The binder covered a patch on a flavin reductase like domain-containing protein from Planctomycetota, where a loop runs into a short helix flanked by strands and further loops. The patch combined exposed proline, methionine and leucine side chains with charged and polar neighbors. All structures and outcomes were computed rather than measured, with changes in binding reflecting how a prediction model rated each variant's interface.

Target sequence: MITEDPLHDAIGGAIGRIPSGLFILTARYEDQRTGMLVSWVQQVSFKPPMVCAVIGKGRPIMPLISESRQFGLCQLPKDDKILLRKFASGIDNNEDPFLGFDLLTDTRIGAPILAQSLSYLECEVATHIDVEGDHDLFVGRVISGAKLSDTEPFIHLRDSGFKY

Starting binder, a 79-residue minibinder: NKEEDKREEEIIDYWEKFLDSVEKGELFNVSEQAFKMMEKIYLKRAKRFKERGNEKLYKRAMKNYERFKKLYEEAKAKQ

A model of the two together, with the target as the first chain:
């Protein structure tokens, strides 16, 4: 029997009010690189500076992060529809989604860093945590990064925490 | 070295558990592309372990390669 569960809906409504930024998560291993839109990014340490990125199991970027032990986070400025459109959709097999976008060239990690980012972080994986749900956490030590503009960030809110 | 081998084993442990979950039907909606990427990665990993003479990790990596290859072919055949 399929019924609407009021507790499940109430929980989803509450979780959906947790605000998040919007980022392009990037990674590279050997001749493969890709990126995907993510919103579940959180600071987890001051000393050393650390963040985490939460990634759905089975996404193509996971093998690249796992093998390289590095990832980039490129924060979207408010109203950047071009980056959003490119990375919100699926990236085709063997596609290089970064063609046509300017990348920073003086970076410490191999993952691509989008020059139009509001801010960026270059991370080395400290811990990969399987929380026994449908997503994993990648905790990264931040080894480089910068704020590139003062424009407003994209702020993401959801009607339900059970949808992106 | 010992620290590198420990990290390699931890990565292999994760992906073996991942494969177990997919094969049991507990994890679904895994990207066909992810299976193909992992197939390629594990073949290269196995070759590196063979070159190092690490037979145990070579066998584990080859087993993971075969499992990812099968899952890729199954996902591709569905469409």
């Amino acid at each position: 029997m399929i019924t609407e569960d009021p507790l499940h809906d109430a929980i989803g409504g509450a979780i959906g009010r947790i605000p998040s930024g919007l980022f392009i998560l990037t990674a590279r291993y050997e001749d493969q690189r890709t990126g995907m839109l993510v919103s579940w990014v959180q600071q987890v340490s001051f000393k050393p500076p650390m963040v985490c990125a939460v990634i759905g199991k089975g996404r193509p970027i996971m093998p690249l992060i796992s093998e390289s032990r590095q990832f980039g986070l490129c924060q979207l400025p408010k109203d950047d529809k071009i980056l959003l459109r490119k990375f919100a959709s699926g990236i085709d097999n063997n596609e290089d989604p970064f063609l046509g976008f300017d990348l920073l060239t003086d970076t410490r990690i191999g993952a691509p860093i989008l020059a139009q980012s509001l801010s960026y972080l270059e991370c080395e994986v400290a811990t990969h945590i399987d929380v026994e749900g449908d997503h994993d956490l990648f905790v990264g030590r931040v080894i480089s990064g910068a704020k590139l503009s003062d424009t407003e960030p994209f702020i993401h809110l959801r009607d339900s925490g059970f949808k992106y | 070295n010992k620290e590198e081998d420990k990290r390699e084993e931890e990565i292999i442990d994760y992906w073996e558990k991942f494969l177990d979950s997919v094969e049991k039907g507990e994890l679904f909606n895994v990207s066909e592309q992810a299976f193909k990427m992992m197939e390629k990665i594990y073949l290269k990993r196995a070759k590196r372990f063979k070159e190092r003479g690490n037979e145990k990790l070579y066998k584990r990596a080859m087993k993971n390669y075969e499992r990812f290859k099968k899952l890729y072919e199954e996902a591709k055949a569905k469409q």

On the binder's first helix, Tyr14 lay against target Met62 and His128 and hydrogen-bonded to Asp136. Binder Trp15 covered target Met62, Pro63 and Ser66, also hydrogen-bonding to the serine. In the following loop, binder Ser31 formed a backbone hydrogen bond with target Gly58. The second helix crossed target Pro60, Pro63 and Leu64, with salt bridges from binder Lys44 and Arg45 to target Glu30 and Glu67, respectively. All replacements were in the binder, and each mutant was made from, and compared with, the best design so far.

## Mutant 1

Ser21Arg with Gln33Leu was computed to be unfavorable. In the first helix, Ser21 had made no lasting contact, whereas arginine formed a salt bridge with target Asp130 but approached the likewise positive Lys57. In the second helix, leucine kept the glutamine's contacts with target Pro60 and Asn93. Repulsion at position 21 may have outweighed the new bridge.

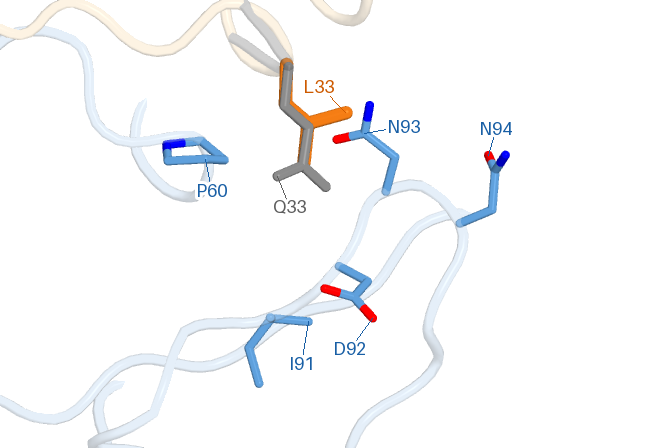
Gln33Leu near target Pro60 and Asn93, with the old side chain gray, the new one orange and target residues blue. The close-ups each come from a single predicted structure, whose polar contacts are dashed; the description keeps to bonds found in a majority of the models.

## Mutant 2

Phe18Glu and Gln33His gave a poorer predicted binder. Phe18, in the first helix, had rested on target Gly58, and Gln33 on Pro60 and Asn93. The mutant could not be placed reliably, so its contacts were unknown. Glycine leaves backbone exposed, which a flat ring plausibly covers better than a carboxylate.

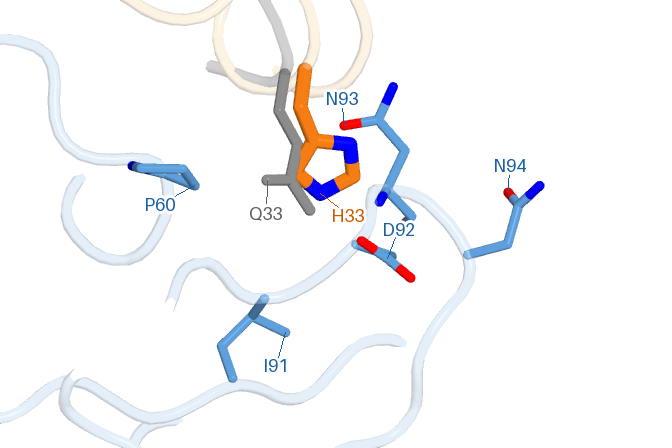
Gln33His beside target Pro60 and Asn93.

## Mutant 3

Together, Arg7Glu and Arg45Gln were predicted to destabilize the complex severely. Arg7, in the first helix, had no consistent partner, while Arg45 had paired with target Glu67. No dependable binding arrangement emerged. Neutral glutamine cannot form that salt bridge, making its loss a likely contributor.

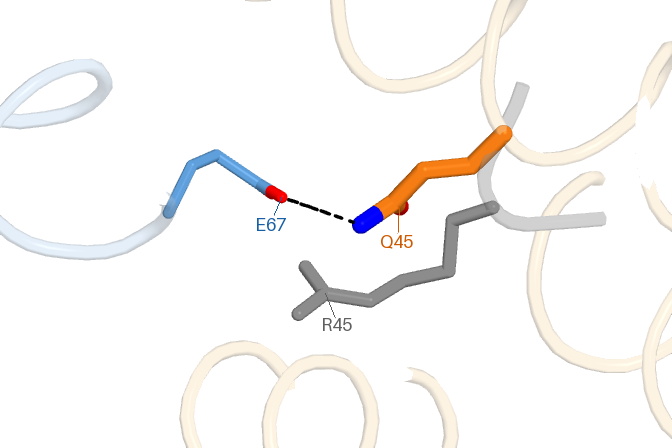
Arg45Gln opposite target Glu67.

## Mutant 4

Trp15Leu with Leu27Glu was computed to be strongly unfavorable. Trp15 had spanned target Met62, Pro63 and Ser66, and Leu27, in the loop, had leaned on target Lys57. The mutant's placement was uncertain, but leucine offers neither the broad face of tryptophan nor its hydrogen-bond donor, which could explain the decline.

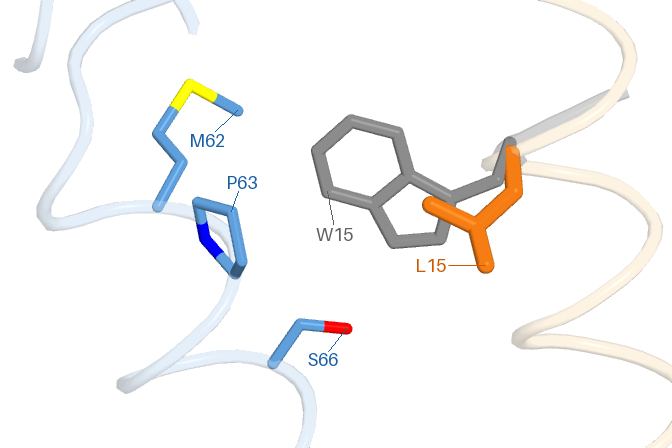
Trp15Leu near target Met62, Pro63 and Ser66, with the mutant laid onto the earlier design's pose.

## Mutant 5

Combining Ile11Leu, Phe18Asp and Met37Leu produced a poorer predicted binder. Ile11, in the first helix, had only grazed target Ser66, Glu67 and Arg69, while Met37, in the second, had covered Pro60, Pro63 and Leu64. The new contacts could not be established. Trading the ring over target Gly58 for an acid was the most drastic chemical change, although it was not isolated.

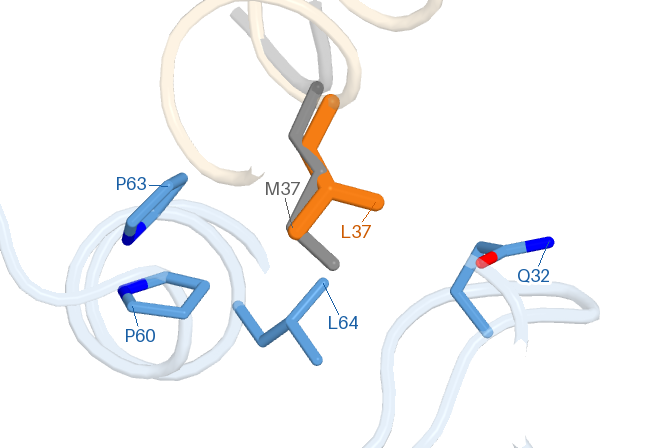
Met37Leu near target Pro60, Pro63 and Leu64.

## Mutant 6

Arg7Glu and Val30Tyr were predicted to destabilize the complex. Position 7 had no regular partner before or after. In the binder's loop, Val30 had sat against target Gly58, but tyrosine only brushed Lys57 and Gly58, suggesting that the larger side chain fitted poorly there.

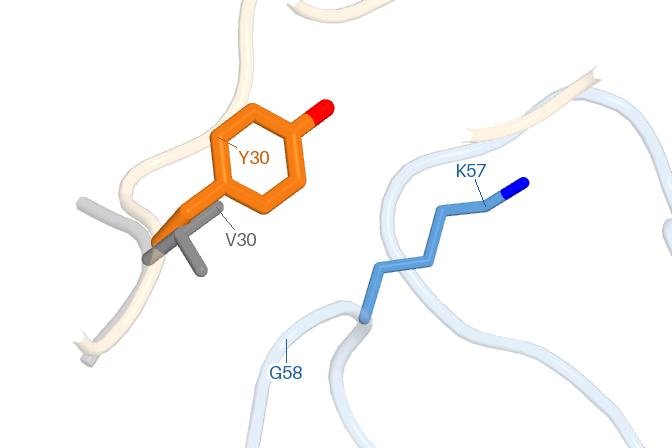
Val30Tyr beside target Lys57 and Gly58.

## Mutant 7

Leu27Glu with Ala34Ile left predicted binding essentially unchanged. In the second helix, isoleucine settled onto target Gly58, Arg59, Pro60 and Pro63, which alanine had scarcely reached. Glu27 left target Lys57, and binder Phe28 took up that contact. Binder Phe18 and Ile41 lost contact with target Gly58 and Pro63, respectively, so gains and losses may have canceled. The starting design remained the best so far.

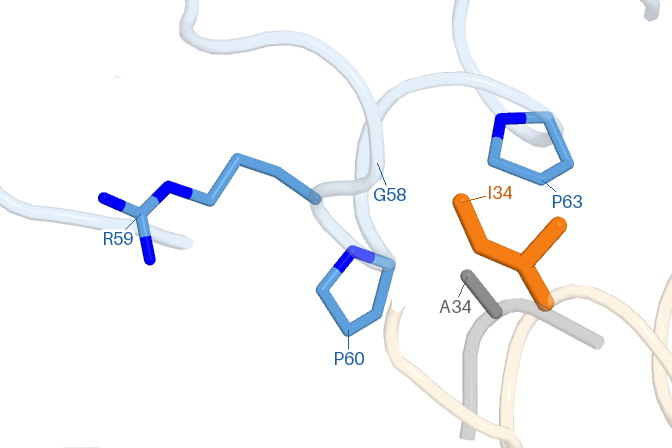
Ala34Ile against target Gly58, Arg59, Pro60 and Pro63.

## Mutant 8

The pair Met38Ala and Arg45Ala yielded a far poorer predicted binder. These second-helix residues had touched target Pro63 and formed the salt bridge to Glu67, respectively. No trustworthy pose remained. As in mutant 3, removing the positive charge at position 45 accompanied a large decline, pointing to that bridge.

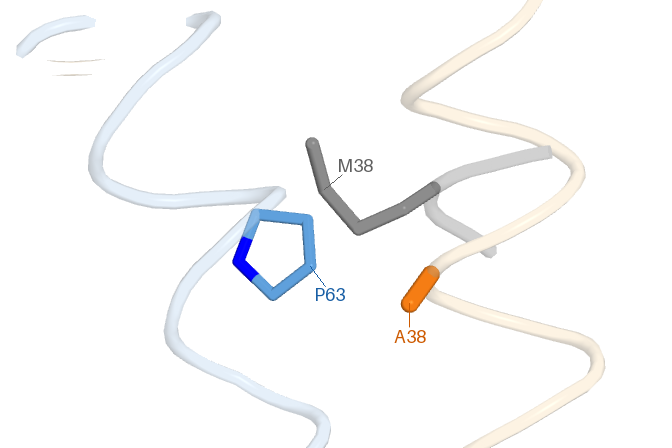
Met38Ala next to target Pro63.

## Mutant 9

Met37Ile with Met38Ser was computed to be favorable. Ile37 retained the methionine's contacts with target Pro60, Pro63 and Leu64, while Ser38 largely withdrew from Pro63. The branched, less flexible isoleucine may have suited this nonpolar surface, and bulk at position 38 appeared dispensable. Both replacements were carried forward.

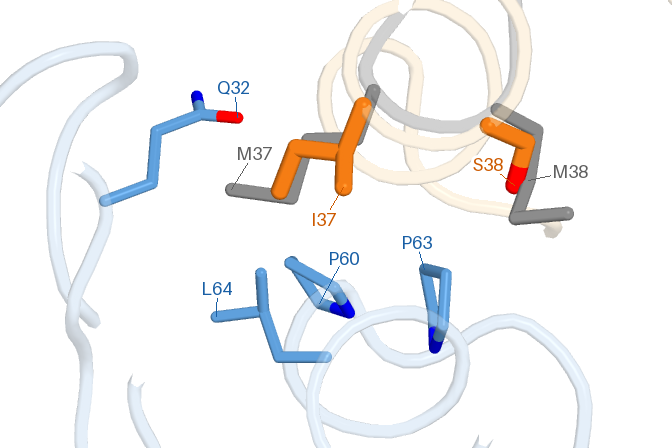
Met37Ile and Met38Ser near target Pro60, Pro63 and Leu64.

## Mutant 10

Lys44Arg and Arg48Ser, both in the second helix, made no appreciable difference to predicted binding. Arg44 kept the lysine's salt bridge to target Glu30 and added one to Asp31, while Ser48 gave up the arginine's bridge to Glu67. The changes may have offset each other, and neither was kept.

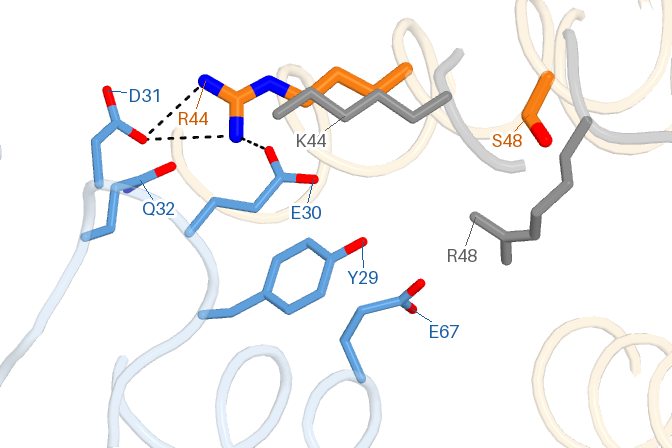
Lys44Arg and Arg48Ser near target Glu30, Asp31 and Glu67.

## Mutant 11

Ile11Glu with Phe18Met was predicted to destabilize the complex. Ile11 had skimmed target Ser66, whereas glutamate formed a salt bridge with Arg69. Met18 contacted target Lys57 instead of Gly58. Binder Tyr14 gained contact with target Asp130, but Trp15 lost both its packing and its hydrogen bond at target Ser66. The new bridge apparently did not compensate for this rearrangement of the first helix's contacts.

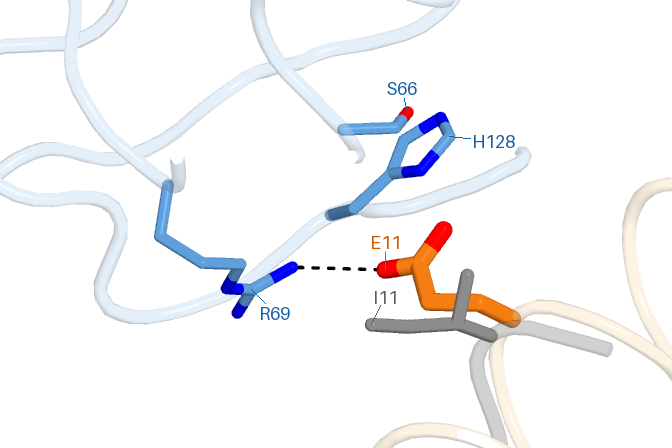
Ile11Glu near target Ser66, Arg69 and His128.

## Mutant 12

Phe28Lys and Gln33Leu gave a better predicted binder, and both were retained. Loop position 28 had no persistent target contact in either form. Leu33 stayed on target Pro60, a suitable nonpolar partner, without the glutamine's contact with Asn93 in this comparison. Binder Ile11 now met target Arg69, and binder Arg7 no longer lay near that like charge. Because Gln33Leu also appeared in mutant 1, the accompanying replacement or the changed background probably mattered.

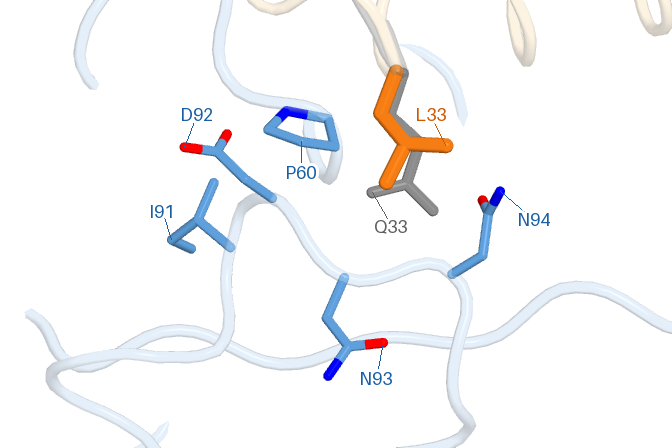
Gln33Leu beside target Pro60 and Asn93.

## Mutant 13

Trp15Ile combined with Val30Tyr was computed to be highly unfavorable. Without the tryptophan over target Met62, Pro63 and Ser66 and the valine on Gly58, the binder could not be positioned with confidence. Val30Tyr had accompanied a smaller decline in mutant 6, so this result, like mutant 4, suggested that an aliphatic side chain could not stand in for Trp15.

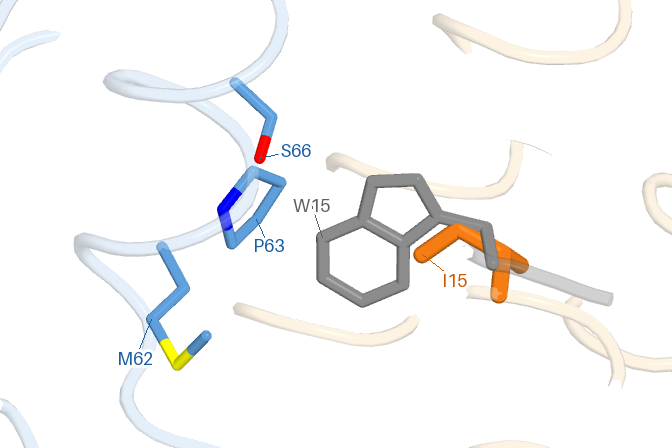
Trp15Ile near target Met62, Pro63 and Ser66.

## Mutant 14

Glu8Asp, Phe35Tyr and Lys78Ala were together predicted to stabilize the complex. They lay in the first, second and third helices, respectively, and none engaged the target consistently before or after. The contacts did not explain the gain. This mutant became the best design so far.

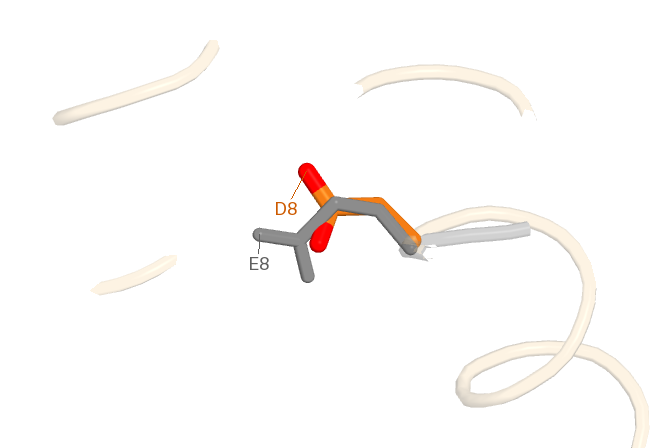
Glu8Asp, with no target residue close enough to be drawn.

## Mutant 15

A mutant carrying Ile37Thr and Ser38Met was a poorer predicted binder. Ile37 had reached target Gln32, Pro60, Pro63 and Leu64, but the smaller, polar threonine kept only Pro63. Binder Met38 and Ala34 both closed onto that proline, while Arg45 lost its packing against target Glu67 and Arg48 its hydrogen bond to target Tyr29. Extra coverage of Pro63 seemingly could not replace the isoleucine's wider reach.

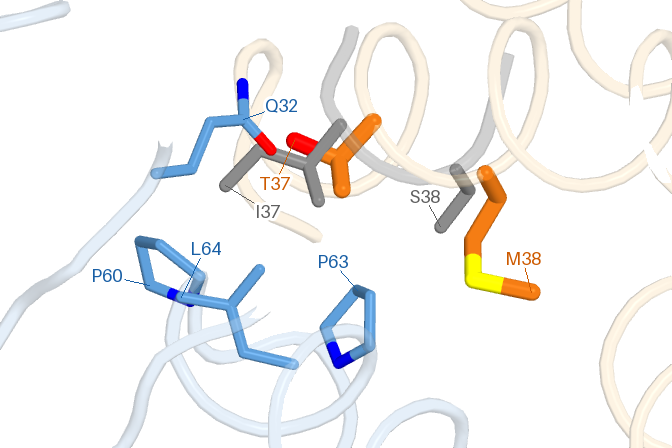
Ile37Thr and Ser38Met near target Gln32, Pro60, Pro63 and Leu64.

## Mutant 16

Phe18Leu, Leu33Arg and Ile41Val were predicted to destabilize the complex greatly. Leu18 lost the ring's contact with target Gly58. In this background, Leu33 had touched target Pro60, Asp92 and Asn93; arginine lost Asp92 but hydrogen-bonded to the backbone of the target's own Arg33. In the second helix, the shorter Val41 kept target Tyr29 and Glu67 but not Pro63. Binder Ile11 and Arg45 also lost packing against target Arg69 and Glu67, respectively. This widespread loosening probably outweighed the hydrogen bond.

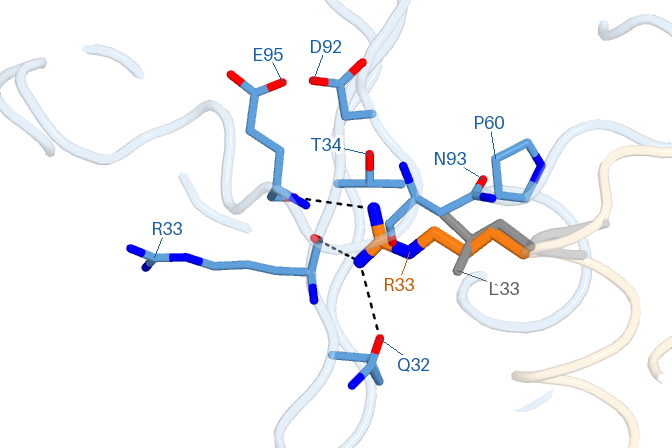
Binder Leu33Arg near target Arg33, Pro60, Asp92 and Asn93.

## Mutant 17

Leu33Phe with Lys44Met was computed to be roughly neutral and was not kept. Phenylalanine extended the leucine's contacts to target Gln32 and Asn94, and binder Ser31 gained a hydrogen bond to target Asp92. Met44 lay against target Tyr29 and Glu30 but could not form the lysine's salt bridge. Added packing may have balanced the lost charge pair.

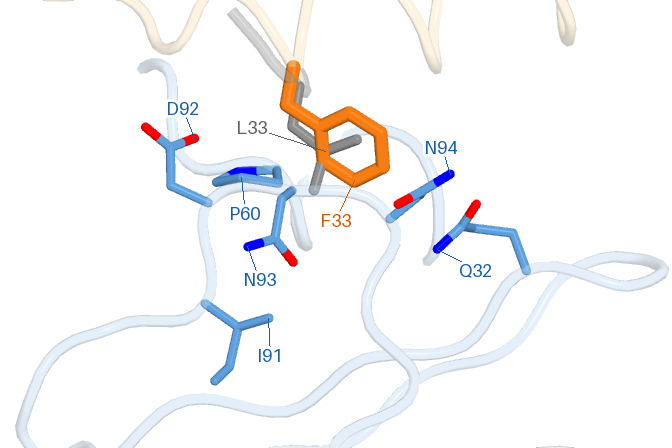
Leu33Phe near target Gln32, Pro60, Asp92, Asn93 and Asn94.

## What the predictions favored

The best design overall was mutant 14, a far better predicted binder than the start, with a confidently modelled interface. It carried Glu8Asp, Phe28Lys, Gln33Leu, Phe35Tyr, Met37Ile, Met38Ser and Lys78Ala.

Final sequence: NKEEDKRDEEIIDYWEKFLDSVEKGELKNVSELAYKISEKIYLKRAKRFKERGNEKLYKRAMKNYERFKKLYEEAKAAQ

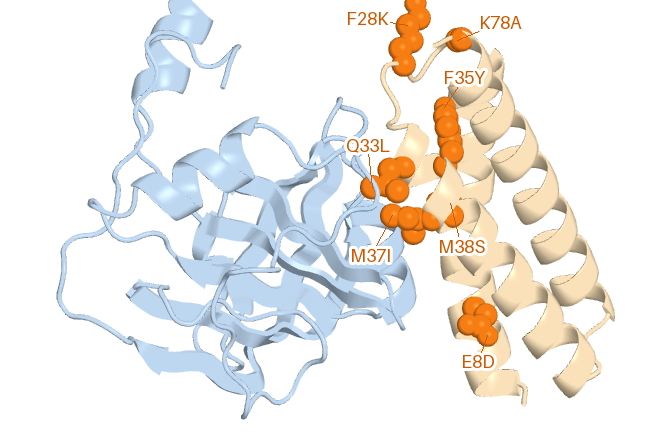
The final complex, with the target pale blue, the binder pale orange and side chains that differ from the start as orange spheres.

Because replacements came in groups, preferences at single positions were inferences. The predictions favored nonpolar coverage of the target's Gly58 to Leu64 stretch: Trp15 across Met62 and Pro63 with a hydrogen bond to Ser66, Phe18 and compact Val30 on Gly58, Leu33 on Pro60, Ile37 across both prolines and Leu64, and Ile41 reaching Pro63. A small serine sufficed at binder position 38. Binder Tyr14 and Ser31, never replaced, supplied hydrogen bonds to target Asp136 and Gly58.

At the acidic edge, the predictions favored Arg45 opposite target Glu67, while binder positions 44 and 48 appeared more tolerant. They argued against neutralizing Arg45, exchanging Trp15 or Phe18 for nonaromatic residues, placing tyrosine at position 30 or threonine at 37, and adding salt bridges that crowd a like charge or come at the cost of central packing.